Client: The target is a heavy-metal-associated domain-containing protein from a Peptococcaceae bacterium.

Target sequence: MSWYFQNKNQIDSALLIITNMSTKEDFLKIKNEFMSVEGIKDVKYYPSKRIQVLYDNGKITLQHLTMILDKTGYKYVKRACRNCMK

Starting nanobody: QVKLQQSGGGLVQPGGSLRLSCAASESISSSYYAGWYRQAPGNQRELVATISRIGNANYADSVKGRFTISRDNAKNTVYLQMNNLEPGDTAVYYCNLLRLRPRPPPPEYWGQGTQVTVSS

Predicted complex (target, then binder):
């Protein structure tokens, strides 16, 4: 098994504005959904309806994140940021 | 690869109930999001209900409290229980599976559609 060579890709992040996330319960629902997905490492809350999703870009793409949100009924305006972890 | 066979539906009076079924040709495990969509004539297809890989259900506002999505993994079947039906629920209903896996694009499968008509 050569997983070392398959997983040299970076941990990427995406900053998403979730326009209908209005409560802490909304955030927890979104976080629970993402954290169930292999390759998603963390989901962080930021003020003004923002979340940051940290993911392994060898397993997960930004398109996967948006498809998951589409299935959960949350609306978003996406911004991708590879170095948003500063 | 996955074939979805829908059943149920039909004509019902306002206030009535229907149960839609969507049988998959292979195991629908915790790797799949499942959902129901509907399309009335002249409208775009809209989300009705989804059930996530971990069992969380989500509903369009127009059906909350009246519709219930569920799945039976042993029967490879997704259900939509529709109660207190209204004429505005008249549409063709489609079941949908999304298999989430690392390789994009994730496979998405659609049923053939079943007509639901709510009329007196």
């Amino acid at each position: 098994m050569s997983w070392y060579f398959q997983n040299k890709n970076q941990i990427d992040s995406a900053l998403l504005i979730i326009t209908n996330m209005s409560t802490k319960e909304d955030f927890l629902k979104i976080k629970n959904e993402f954290m169930s997905v292999e390759g998603i490492k963390d989901v962080k809350y930021y003020p003004s309806k923002r979340i940051q999703v940290l993911y392994d870009n060898g397993k997960i793409t930004l398109q996967h994140l948006t498809m998951i949100l589409d299935k959960t009924g949350y609306k978003y305006v996406k911004r991708a940021c590879r170095n948003c972890m500063k | 690869q996955v074939k979805l066979q829908q059943s149920g539906g039909g004509l019902v009076q306002p206030g009535g109930s229907l149960r839609l079924s969507c049988a998959a040709s292979e195991s629908i495990s915790s790797s799949y999001y499942a959902g129901w969509y509907r399309q009335a004539p002249g409208n775009q297809r809209e989300l009705v209900a989804t059930i996530s890989r971990i069992g969380n259900a989500n509903y369009a506002d127009s059906v909350k409290g009246r519709f219930t999505i569920s799945r039976d993994n042993a029967k490879n079947t997704v259900y939509l229980q529709m109660n207190n039906l209204e004429p505005g629920d008249t549409a063709v209903y489609y079941c949908n599976l999304l298999r989430l896996r690392p390789r994009p694009p994730p496979p998405e499968y659609w049923g053939q559609g079943t007509q639901v008509t709510v009329s007196s």

Consultant: All the structures and binding effects we discuss are computed predictions, not measurements.

Client: The first trial is R101E in the binder's CDR3, numbering sequentially along the chain. What happens?

Consultant: It is predicted to be tolerated, with affinity about level. Both residues hydrogen-bond to target H64 through their backbone, which may be why reversing the charge matters little. The starting sequence remains the working design.

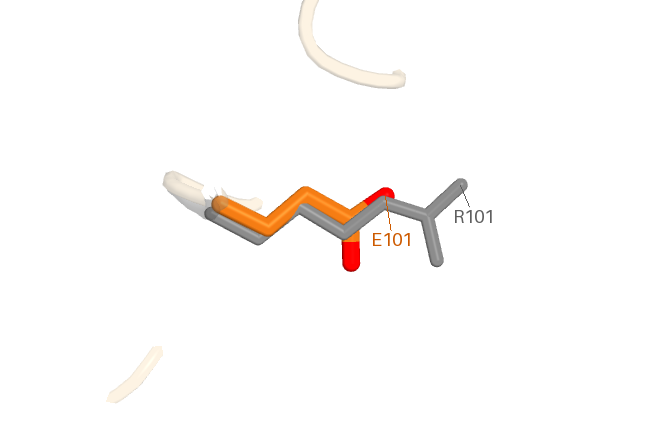
R101E, with no target residue near enough to draw; close-ups show old side chains in gray, new ones in orange and target residues in blue. Each close-up shows one of several predicted models, with close polar atoms joined by dashes; only those that persist from model to model count as bonds in the text.

Client: What about P104Y, in the same loop?

Consultant: Predicted affinity rises. Proline rests against target H64, whereas tyrosine only grazes Q63. Elsewhere, binder Y32 meets target V37, binder Y33 hydrogen-bonds to target E33 and binder P106 reaches Q63, though binder R53 loses a bond to target S36. The benefit may therefore be indirect. P104Y joins the working design.

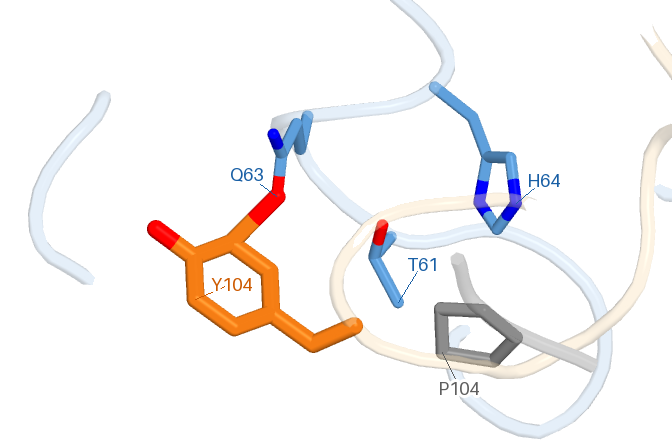
P104Y beside target T61, Q63 and H64.

Client: And E108W, further along CDR3?

Consultant: It is predicted to be severely damaging. Glutamate lies against target M67 and forms a salt bridge with K71. With tryptophan, the binder cannot be placed reliably, probably because a bulky, neutral ring replaces the lysine's charged partner. E108 stays.

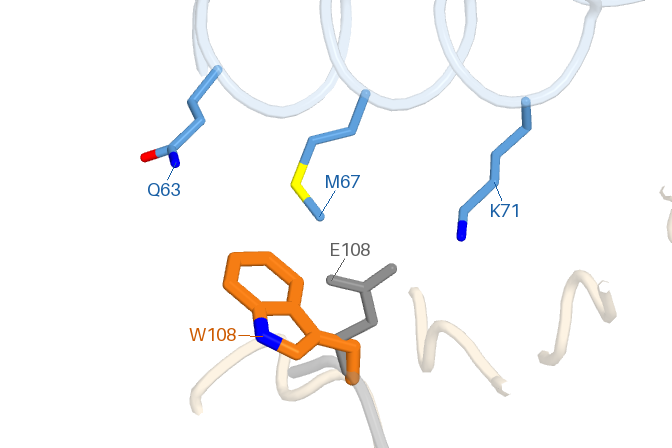
E108W laid onto the earlier design's pose, with target Q63, M67 and K71.

Client: How does Y33H in CDR1 fare?

Consultant: Predicted affinity falls sharply, and the binding arrangement becomes uncertain. The binder's tyrosine hydrogen-bonds to target E33 while touching I68 and K71. Histidine is shorter and may be unable to span those polar and nonpolar partners. Tyrosine is kept.

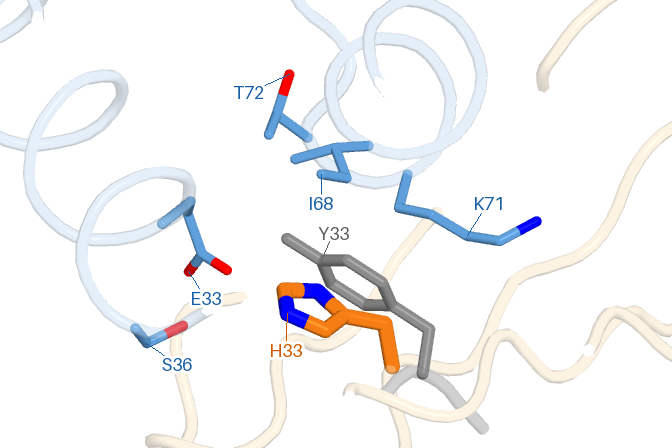
Y33H among target E33, S36, I68, K71 and T72.

Client: What does N96Y+Y104W do in CDR3?

Consultant: The modelled interaction gets much weaker, with no dependable placement. Binder N96 hydrogen-bonds to target K71, while binder Y104 only skims Q63. Crowding the lysine with a tyrosine is a plausible cause, but the swaps cannot be separated. Neither is adopted.

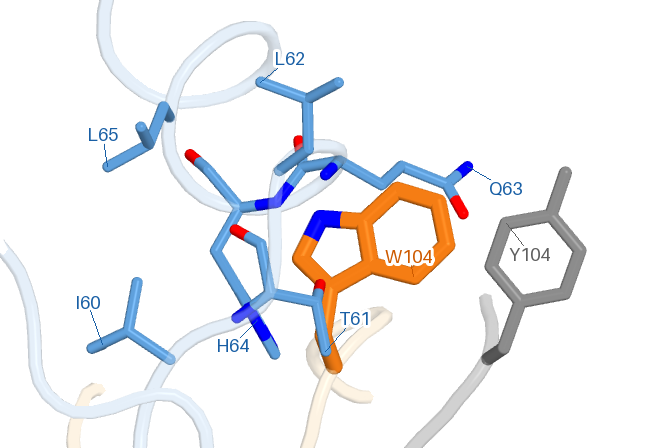
Y104W laid onto the earlier design's pose, near target T61, Q63 and H64.

Client: And P102A+Y104H, also in CDR3?

Consultant: The pair is predicted to strengthen binding. Alanine keeps proline's contact with target K59 and adds a hydrogen bond between their backbones, perhaps helped by a more flexible loop. Histidine finds no consistent partner, and binder N58 and R101 lose bonds to target T72 and H64. Neither swap can take the credit alone; both enter the working design.

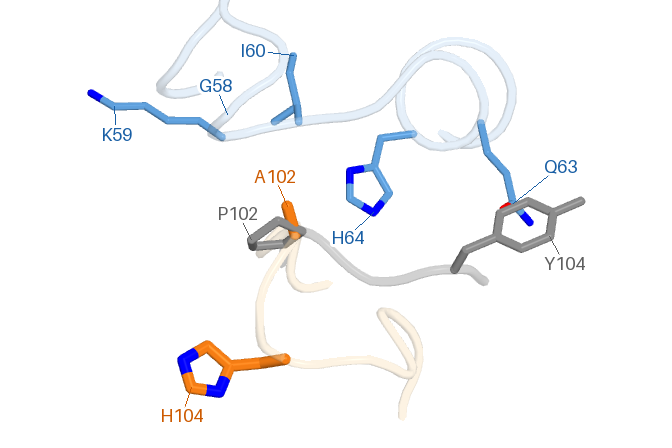
P102A+Y104H near target G58, K59, Q63 and H64.

Client: What comes of Y33K+S52T, in CDR1 and CDR2?

Consultant: Predicted affinity decreases greatly, and no trustworthy complex emerges. Both original residues hydrogen-bond to target E33. Lysine could in principle pair with that glutamate, but it removes the ring lying against I68, K71 and T72 and puts positive charge near K71. Threonine's extra methyl may also interfere. Both are dropped.

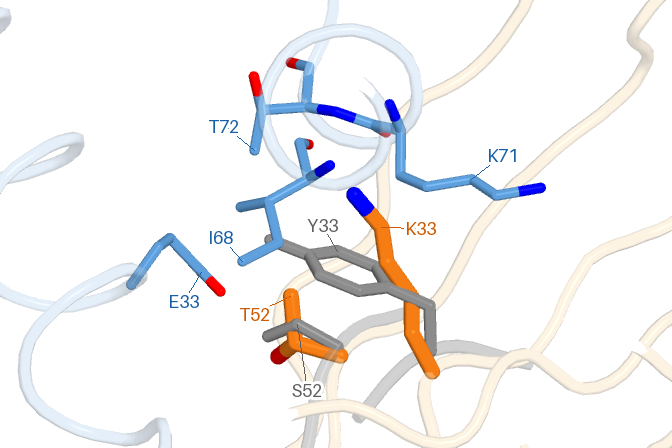
Y33K+S52T laid onto the earlier design's pose, with target E33, I68, K71 and T72.

Client: How about Y33V+A102V?

Consultant: This is predicted to weaken binding drastically, leaving the binder's position unresolved. Valine at 33 lacks tyrosine's reach and its hydroxyl for target E33. Branching at 102 might also disturb the backbone bond to target K59, so the cause is ambiguous. The working design stands.

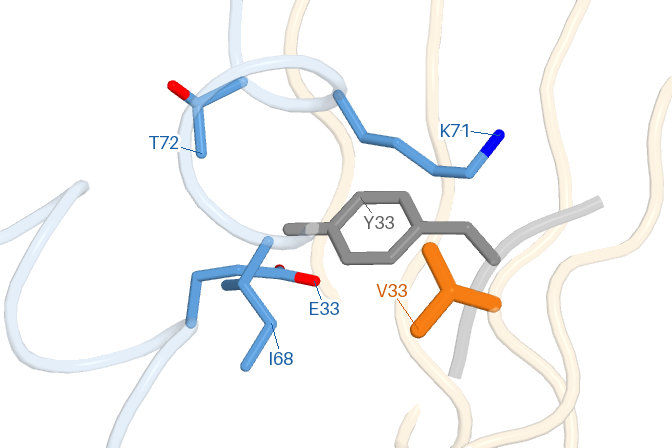
Y33V with target E33, I68, K71 and T72.

Client: And Y33I+N56Y, across CDR1 and CDR2?

Consultant: Predicted affinity falls steeply, without a credible docked arrangement. Binder Y33 and N56 both hydrogen-bond to target E33. Isoleucine's side chain cannot, and tyrosine may be too long to stand in for asparagine. The pair is set aside. Every variant lacking Y33 has fared badly, although only Y33H isolates that position.

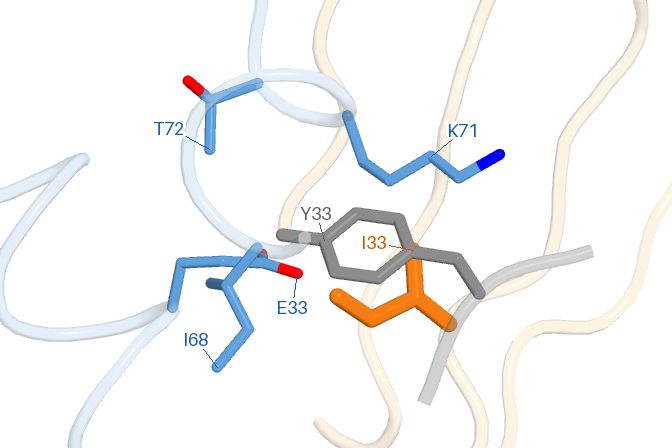
Y33I with target E33, I68, K71 and T72.

Client: What if H104Y restores the tyrosine in CDR3?

Consultant: The modelled interaction gets weaker. Tyrosine brushes target H64, where histidine has no stable contact. Binder R101 regains its bond to H64, A102 loses its packing against target K59, and P106 replaces P107 against target M67. These shifts don't clearly explain the result, but histidine is favored alongside A102 and stays.

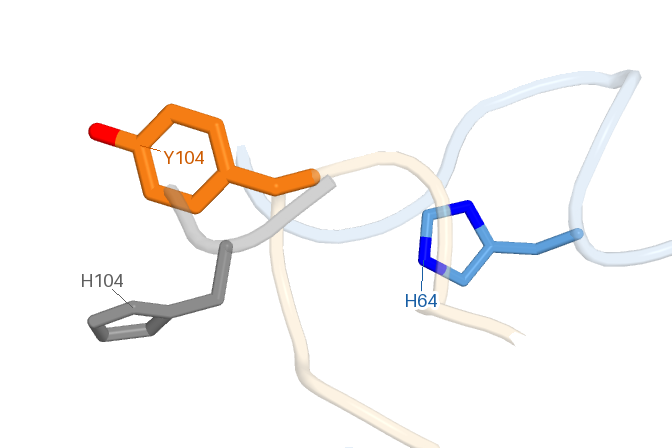
H104Y near target H64, with the old binder laid onto the new pose.

Client: What about N58H in CDR2?

Consultant: Predicted affinity is essentially unchanged. Asparagine touches target T72, and histidine extends that contact to G73. The position seems to have room for a ring, but this one brings no clear gain, so N58 remains.

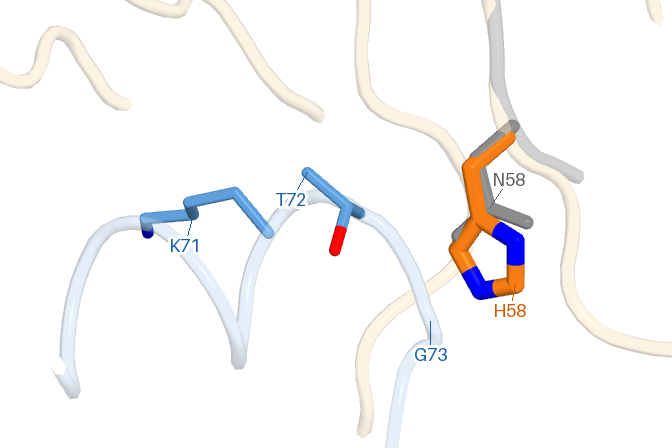
N58H beside target K71, T72 and G73.

Client: And T50V+R101N, in CDR2 and CDR3?

Consultant: Together they are predicted to be highly damaging. Valine resembles threonine in shape and still touches target K71, but lacks the hydroxyl that bonds to its backbone. Position 101 meets the target only lightly before and after. Since R101E was tolerated, T50V is the likelier cause, though that is an inference. Neither is kept.

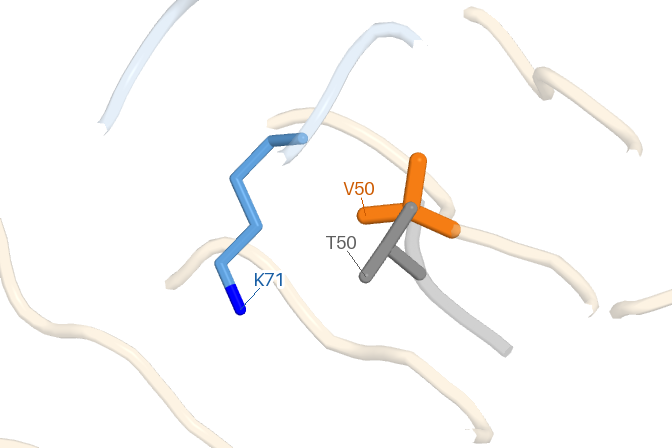
T50V against target K71.

Client: How does Y32F+I54V, in CDR1 and CDR2, turn out?

Consultant: Predicted affinity decreases markedly. Binder Y32 touches target V37 and hydrogen-bonds to the backbone of E38; phenylalanine, without the hydroxyl, holds neither contact. Binder I54 sits against target N32 and E33, while the shorter valine only just reaches N32 and S36. Either loss could matter, and both originals stay.

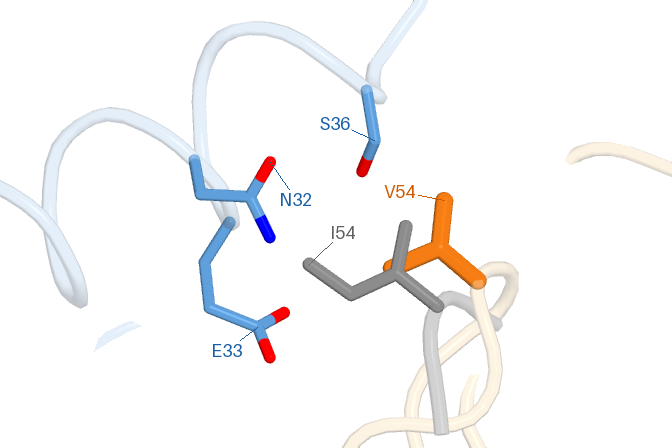
I54V near target N32, E33 and S36.

Client: What does L100I do in CDR3?

Consultant: The modelled interaction gets far weaker. Leucine nestles among target V37, H64 and I68. Isoleucine keeps V37 and I68 but misses H64, and binder A102 loses its packing against target K59. Branching closer to the backbone probably fits this spot poorly, despite equal size. Leucine is retained.

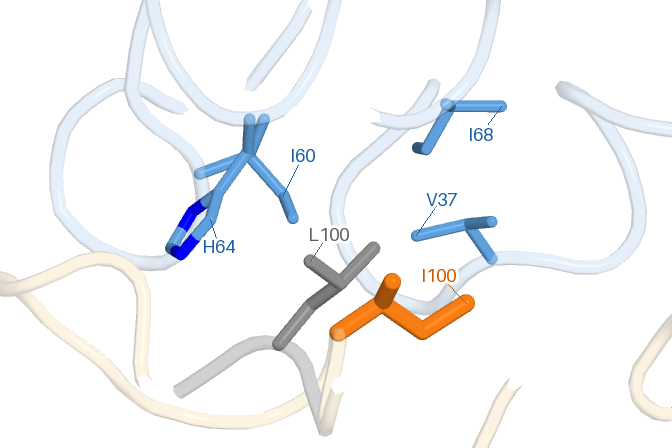
L100I among target V37, I60, H64 and I68.

Client: And nearby L98F?

Consultant: Predicted affinity falls. Both side chains lie against target M67 and K71. Binder P107 loses M67, but other contacts appear, so the contacts give no clear explanation. The rigid ring may simply fit less well, and L98 stays.

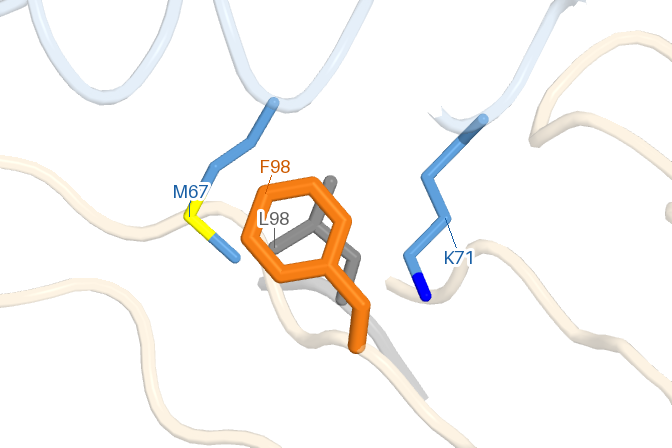
L98F against target M67 and K71.

Client: What about N58Y in CDR2?

Consultant: It is predicted to be advantageous. Tyrosine keeps asparagine's contact with target T72 and also reaches E33, lying against it and forming a hydrogen bond. Histidine made no such bond, suggesting that the longer reach and hydroxyl matter. Binder L47 also meets target K71, although L100 loses target I68. N58Y joins the working design.

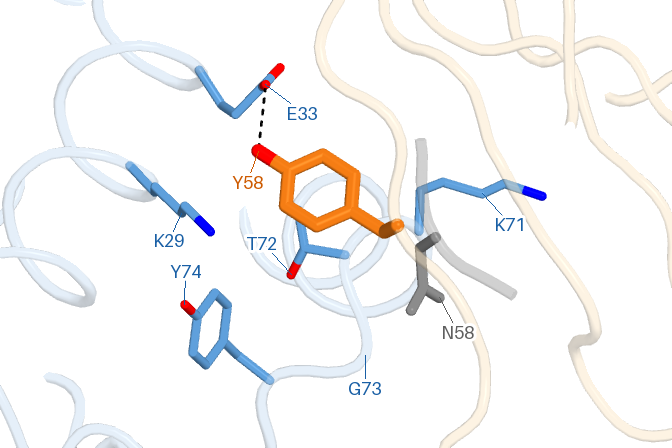
N58Y with nearby target residues including E33, K71 and T72.

Client: Which design is best overall?

Consultant: The one carrying N58Y+P102A+P104H relative to the start. Its predicted affinity is far higher, and its interface is modelled with confidence.

Final sequence: QVKLQQSGGGLVQPGGSLRLSCAASESISSSYYAGWYRQAPGNQRELVATISRIGNAYYADSVKGRFTISRDNAKNTVYLQMNNLEPGDTAVYYCNLLRLRARHPPPEYWGQGTQVTVSS

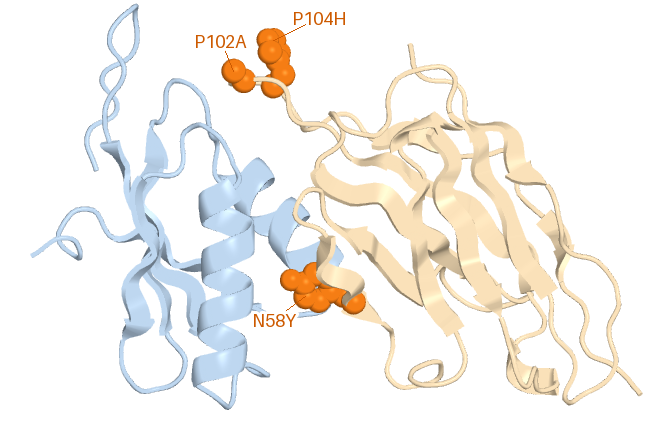
The whole final complex, with the target pale blue, the binder pale orange and side chains that differ from the start as orange spheres.

Client: So what does this target want from a binder?

Consultant: The predictions favor well-fitted partners around two charged helix residues, target E33 and K71. E33 takes hydrogen bonds from binder Y33, S52, N56 and Y58, with the tyrosines adding broad ring contact. K71 pairs with acidic binder E108, takes hydrogen bonds from framework Y37 and from N96, and offers its backbone to T50's hydroxyl.

Beside these, they favor leucine at binder 98, against target M67 and K71, and at 100, against target V37 and H64. Binder Y32 and I54 are worth keeping, though they were only changed together. Further along CDR3, the final contacts with target K59 and H64 rely partly on backbone bonds. Alanine at 102 with histidine at 104 is favored, and 101 accepts either charge.

The predictions argue against replacing binder Y33, putting bulky rings at 98 or 108, or removing hydrogen-bonding partners of target E33 and K71. Even a swap as conservative as leucine to isoleucine can carry a large predicted cost.